# Substitutions in a minibinder against a Mesorhizobium DUF2283 protein

The target is a DUF2283 domain-containing protein from an unclassified Mesorhizobium.

Target sequence: MSFEHLGRHYAIYMQSDVHRDGMALELMDETNHPHTLVLEVFYSDADGTLTLTAHREAVPLELVEMAASQARIRLPPADNRFGLSTG

Starting binder sequence: QDAAVSFYLFKRALKAEAKAGGLDPEPALERALKEKKKEIAGKGYDRYLSKLTPEQKRRIEEKFGLKPGEPPTEEQIADELARDIVEKVLQ

All structures and binding effects here are computed rather than measured, so they may be mistaken.

## 1. A4L and F7P

In our computational screen, A4L with F7P is predicted to weaken binding. In the binder's first helix, A4 rests against target M14 and Q15, while F7 grazes target S16. The candidate cannot be placed reliably. Leucine may crowd the interface and proline may disrupt the helix, but their effects cannot be separated. The starting sequence remains the working design.

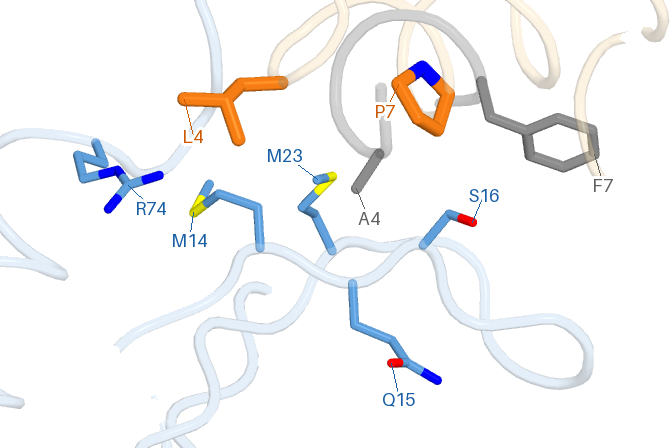
A4L and F7P are overlaid on the earlier pose near target M14, Q15 and S16, with old side chains gray, new ones orange and target residues blue. Throughout, dashed lines are the polar contacts of just the one model drawn; some don't hold up in repeat predictions, and the text doesn't count them.

## 2. L9F and R12K

With L9F and R12K in place, the binder is predicted to outbind the working design. L9 packs only against target D79, whereas the broader phenylalanine ring covers target P77, A78 and D79. Nearby on helix 1, R12 merely brushes target D79, but K12 forms a salt bridge with target D45. Either change could explain the gain, and both are carried forward.

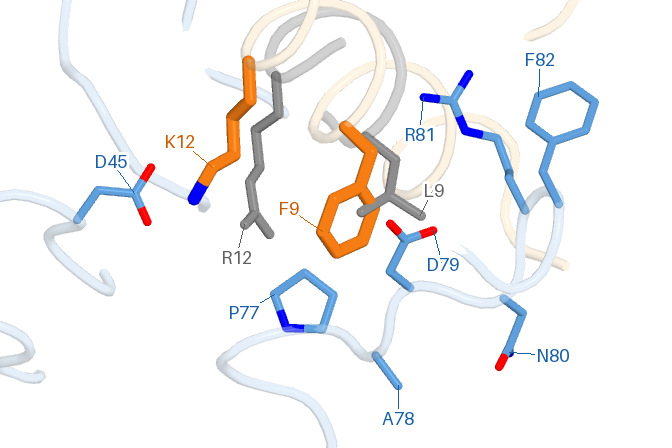
L9F and R12K are shown with target D45, P77, A78 and D79.

## 3. Y8G and K15R

Introduced together, Y8G and K15R give a predicted affinity that is severely compromised. Y8 lies against target G22, M23, D45 and P77 and hydrogen-bonds to that aspartate, while K15 pairs with target D21. No dependable pose emerges for the candidate. Arginine preserves the charge, so the likelier cause is glycine, which removes the ring and tends to loosen helices. Neither substitution is kept.

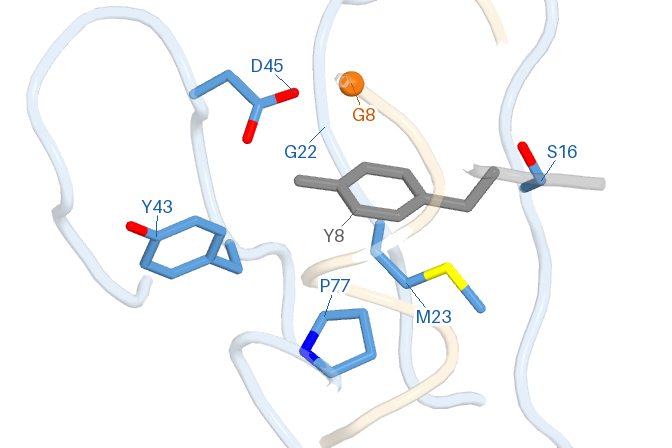
Y8G is overlaid on the earlier pose beside target G22, M23, D45 and P77.

## 4. D2L and E39D

For the D2L and E39D candidate, the computed result is a loss of binding relative to the working design. D2 touches target M14, but leucine finds no lasting partner. On helix 2, E39 skims target Q15 and S16, and the shorter aspartate skims only the former. These small losses may outweigh new contacts from binder K11 to target S16 and binder K43 to target Y13. The pair is dropped.

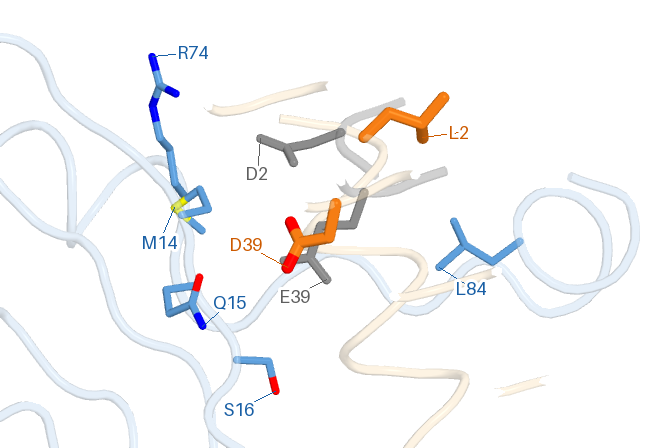
E39D and D2L are shown with target M14, Q15, S16 and R74.

## 5. A4Q and K12D

The combination of A4Q and K12D is predicted to weaken binding greatly. The candidate's placement is uncertain, leaving only the old contacts to reason from. Glutamine may be too large where A4 meets target M14, and K12D puts a negative charge where lysine pairs with target D45, probably turning attraction into repulsion. The working design stands.

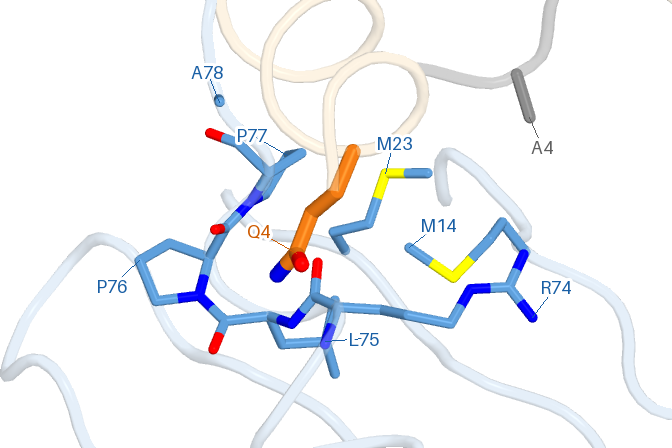
A4Q is overlaid on the earlier pose near target M14, M23 and P77.

## 6. F9I and E39D

Carrying F9I and E39D, the binder is expected to underperform the working design. Isoleucine only grazes target D79 and L84, suggesting that a compact, branched side chain cannot replace the ring across target P77 to D79. D39 again loses the light touch on target S16, which binder K11 now hydrogen-bonds. Both substitutions may contribute, and neither is retained.

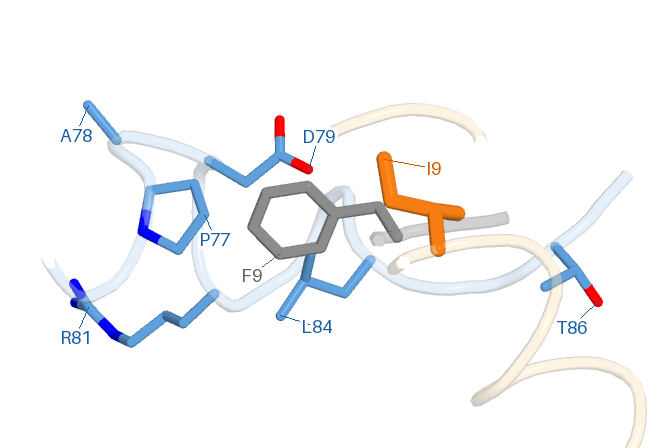
F9I is shown with target P77, A78, D79 and L84.

## 7. F9L and E26V

Introduced into the binder, F9L and E26V lower the predicted affinity, and the complex cannot be modelled with confidence. F9L restores the starting leucine, giving up the ring that covers target P77 to D79. Binder E26, on helix 2, has no stable target contact, so any effect of valine may be indirect, perhaps through its lower helix preference. Both are set aside.

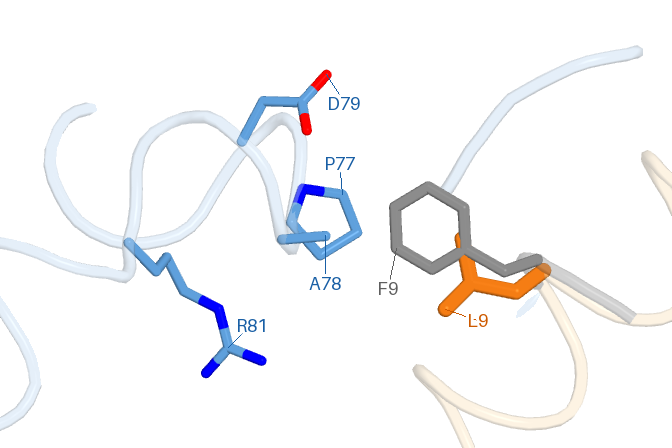
F9L is shown beside target P77, A78, D79 and R81.

## 8. A4Y and K15S

When binding is modelled for A4Y with K15S, the result is a loss against the working design. There is no trustworthy pose to inspect. Tyrosine may overfill the space A4 occupies beside target M14, and serine cannot reproduce the salt bridge from K15 to target D21. The working design is unchanged.

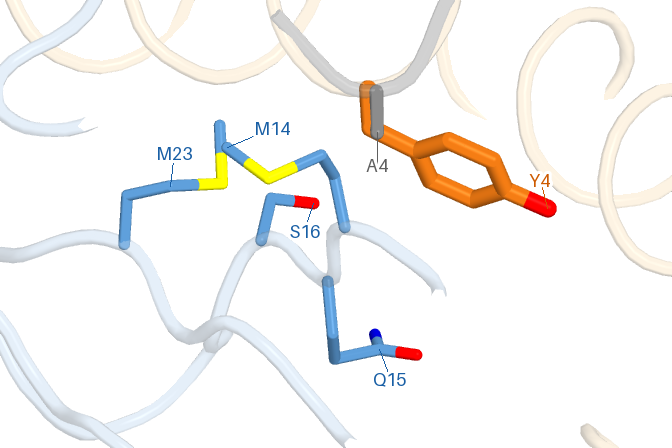
A4Y is shown with target M14, Q15, S16 and M23.

## 9. D2S and F9H

Our screen predicts that D2S with F9H weakens binding. S2 loses the contact with target M14. H9 hydrogen-bonds to the backbone of target A78 and still meets D79, but gives up phenylalanine's packing on target P77. The bridge from binder K12 to target D45 also disappears. New polar contacts elsewhere apparently do not compensate, and the candidate is discarded.

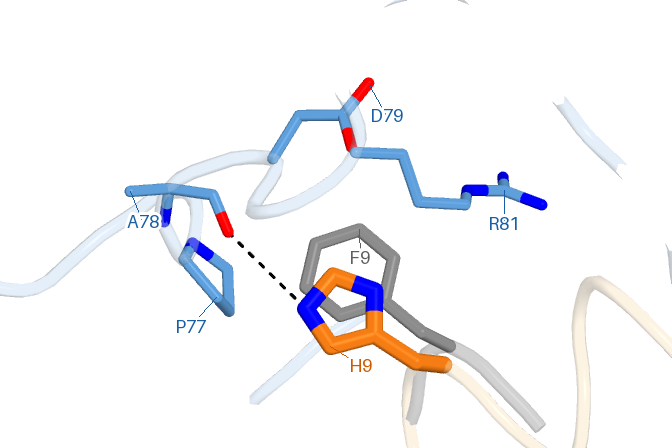
F9H is shown with target P77, A78 and D79.

## 10. K11Y and K43N

With K11Y and K43N, the modelled binder appears to outbind the working design. K11 hydrogen-bonds to the backbone of target D17. Tyrosine bonds instead to the backbone of target V18 and also packs against that loop residue, plausibly shielding a nonpolar surface. On helix 2, N43 lightly touches target M14, where K43 has no steady contact. Both enter the working design, with their separate contributions unknown.

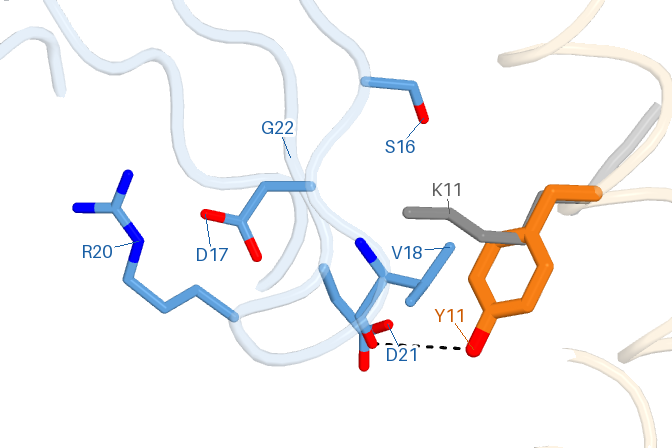
K11Y is shown with target D17, V18, D21 and G22.

## 11. K15R and K51R

Together, K15R and K51R give a predicted affinity that is roughly conserved. R15 keeps the salt bridge to target D21. On helix 3, R51 lies against target Q15 and pairs with target E26, just as lysine does. These sites seem to accept either positive side chain. The working design keeps its lysines.

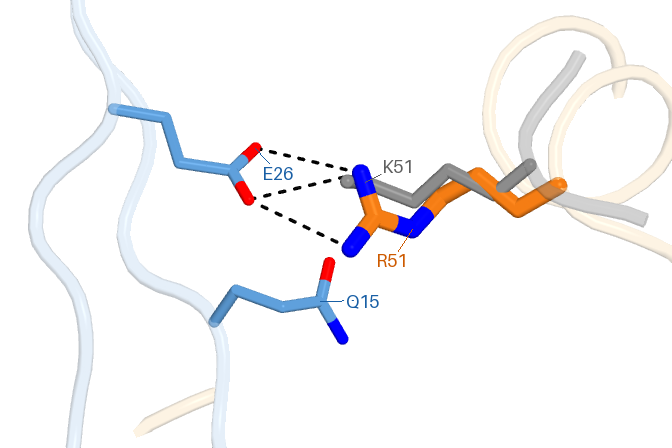
K51R is shown with target Q15 and E26.

## 12. F9L and K15Y

For F9L with K15Y, computed binding falls below that of the working design. Neither new side chain holds a target contact, so the packing on target P77 to D79 and the bridge from position 15 to target D21 both vanish. Binder Y11 and K88 engage that aspartate instead, and E39 bonds to target S16, but this seems insufficient. Neither substitution is adopted.

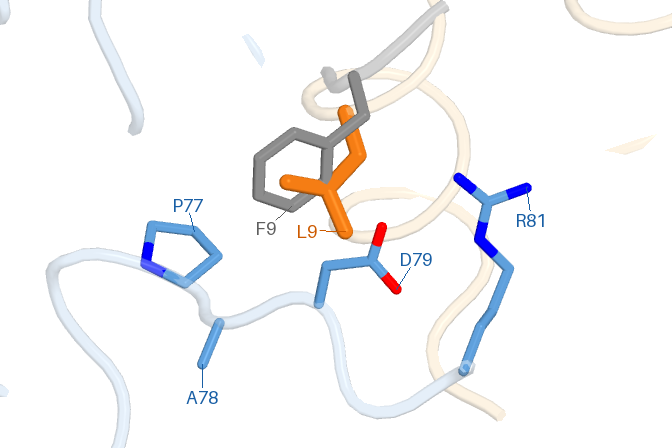
F9L is shown near target P77, A78 and D79.

## 13. Y48N and D84Y

In the screen, Y48N with D84Y is predicted to strengthen binding. Y48, on helix 3, only brushes target Q15, so little is lost when asparagine lets go. On helix 5, D84 hydrogen-bonds to target H19, whereas Y84 packs against it, a pairing that may suit their aromatic rings. Binder A4 also gains packing on target Q15 and M23, and binder F7 on target V18, so the benefit may be spread out. Both substitutions are kept.

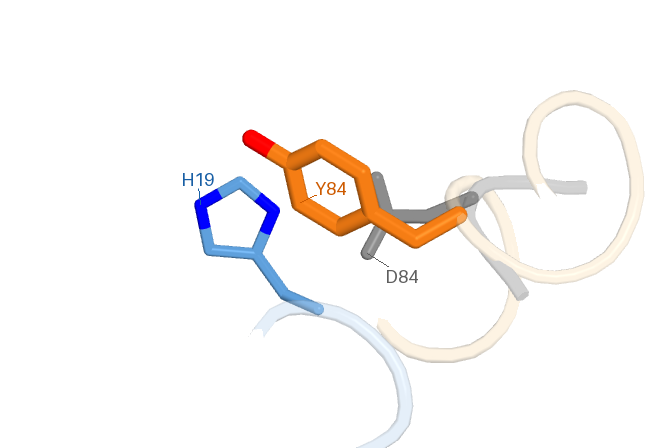
D84Y is shown beside target H19, with the old binder overlaid on the new pose.

## 14. A4L and Y11G

With A4L and Y11G in place, the binder is predicted to fall far short of the working design. A4 fits against target M14, Q15 and M23, yet the larger leucine reaches only M14. G11 loses tyrosine's packing on target V18. Hydrogen bonds from binder K36 and N43 disappear while others form, suggesting that the binder shifts. The pair is rejected.

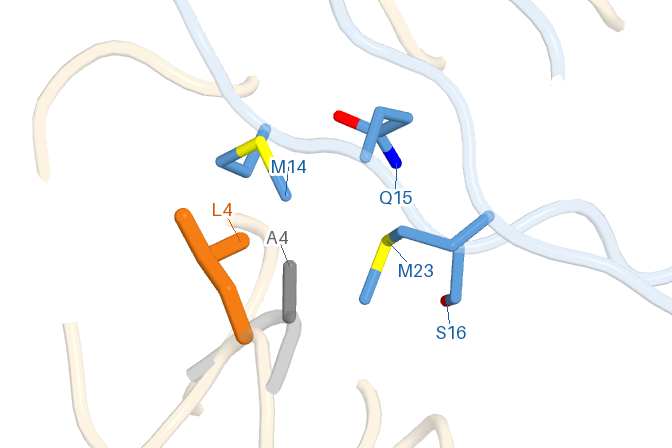
A4L is shown with target M14, Q15 and M23.

## 15. F10I and E39N

Introducing F10I and E39N sharply reduces the predicted affinity. In the current working design, E39 hydrogen-bonds to target Q15 and to the side chain and backbone of target S16. The shorter, neutral asparagine only skims that strand. Neither F10 nor I10 holds a target contact, though the swap might disturb the binder's own packing. Neither substitution goes forward.

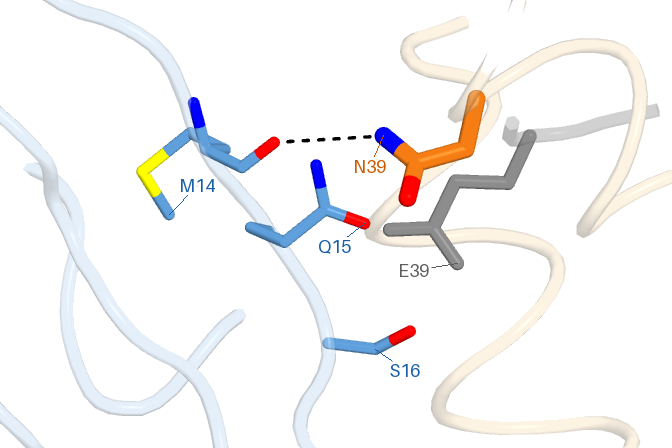
E39N is shown with target M14, Q15 and S16.

## 16. K15R and I85A

For K15R with I85A, the computed result is a gain in binding over the working design. R15 preserves the bridge to target D21. On helix 5, I85 packs against target V18, while alanine only grazes target V18 and H19. Binder Y11 gains hydrogen bonds to target D21 and the backbone of target D17 and G22, although binder K88 loses its contacts with target V18 and D21. The smaller residue may let this loop settle against Y11, but no candidate isolates I85A. Both are kept.

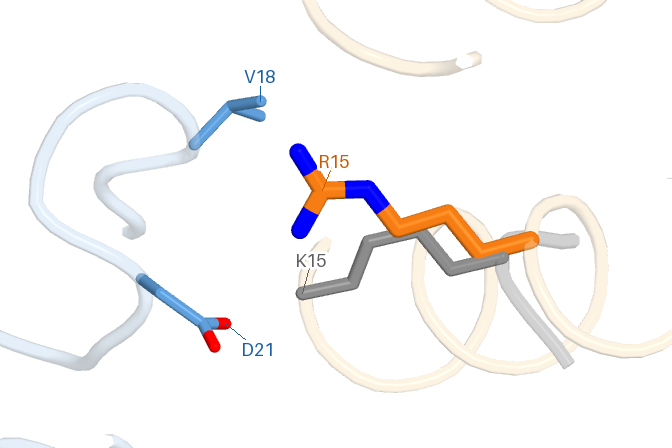
K15R is shown with target V18 and D21.

## The resulting design

The best design overall is candidate 16, which carries L9F, K11Y, R12K, K15R, K43N, Y48N, D84Y and I85A. It is predicted to bind far better than the start, and its interface is modelled with confidence.

Final sequence: QDAAVSFYFFYKALRAEAKAGGLDPEPALERALKEKKKEIAGNGYDRNLSKLTPEQKRRIEEKFGLKPGEPPTEEQIADELARYAVEKVLQ

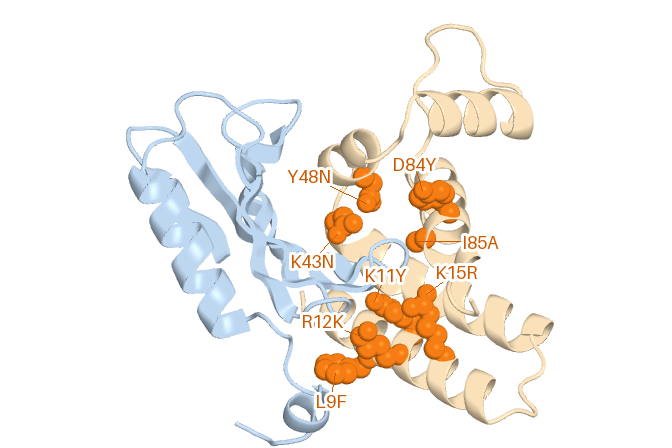
The whole final complex is shown with the target pale blue, the binder pale orange and side chains that differ from the start as orange spheres.

## What this target wants from a binder

The predictions favor an interface built around binder helix 1. It carries a small alanine at position 4 against target M14, Q15 and M23, tyrosine at 8 against target M23, D45 and P77, phenylalanine at 9 across target P77 to D79, and tyrosine at 11 beside the target's V18 loop. Positive side chains at binder positions 12 and 15 complement target D21 and D45.

Around this helix, the favored design uses glutamate at 39 to reach target Q15 and S16, positive residues at 47 and 51 for target E26, and tyrosine at 84 against target H19, with alanine at 85.

Because substitutions come in pairs, each preference is an inference. Within that limit, the predictions argue against enlarging binder position 4, placing glycine or proline in helix 1, replacing F9 with an aliphatic residue or histidine, removing the positive charge at 12 or 15, and shortening E39.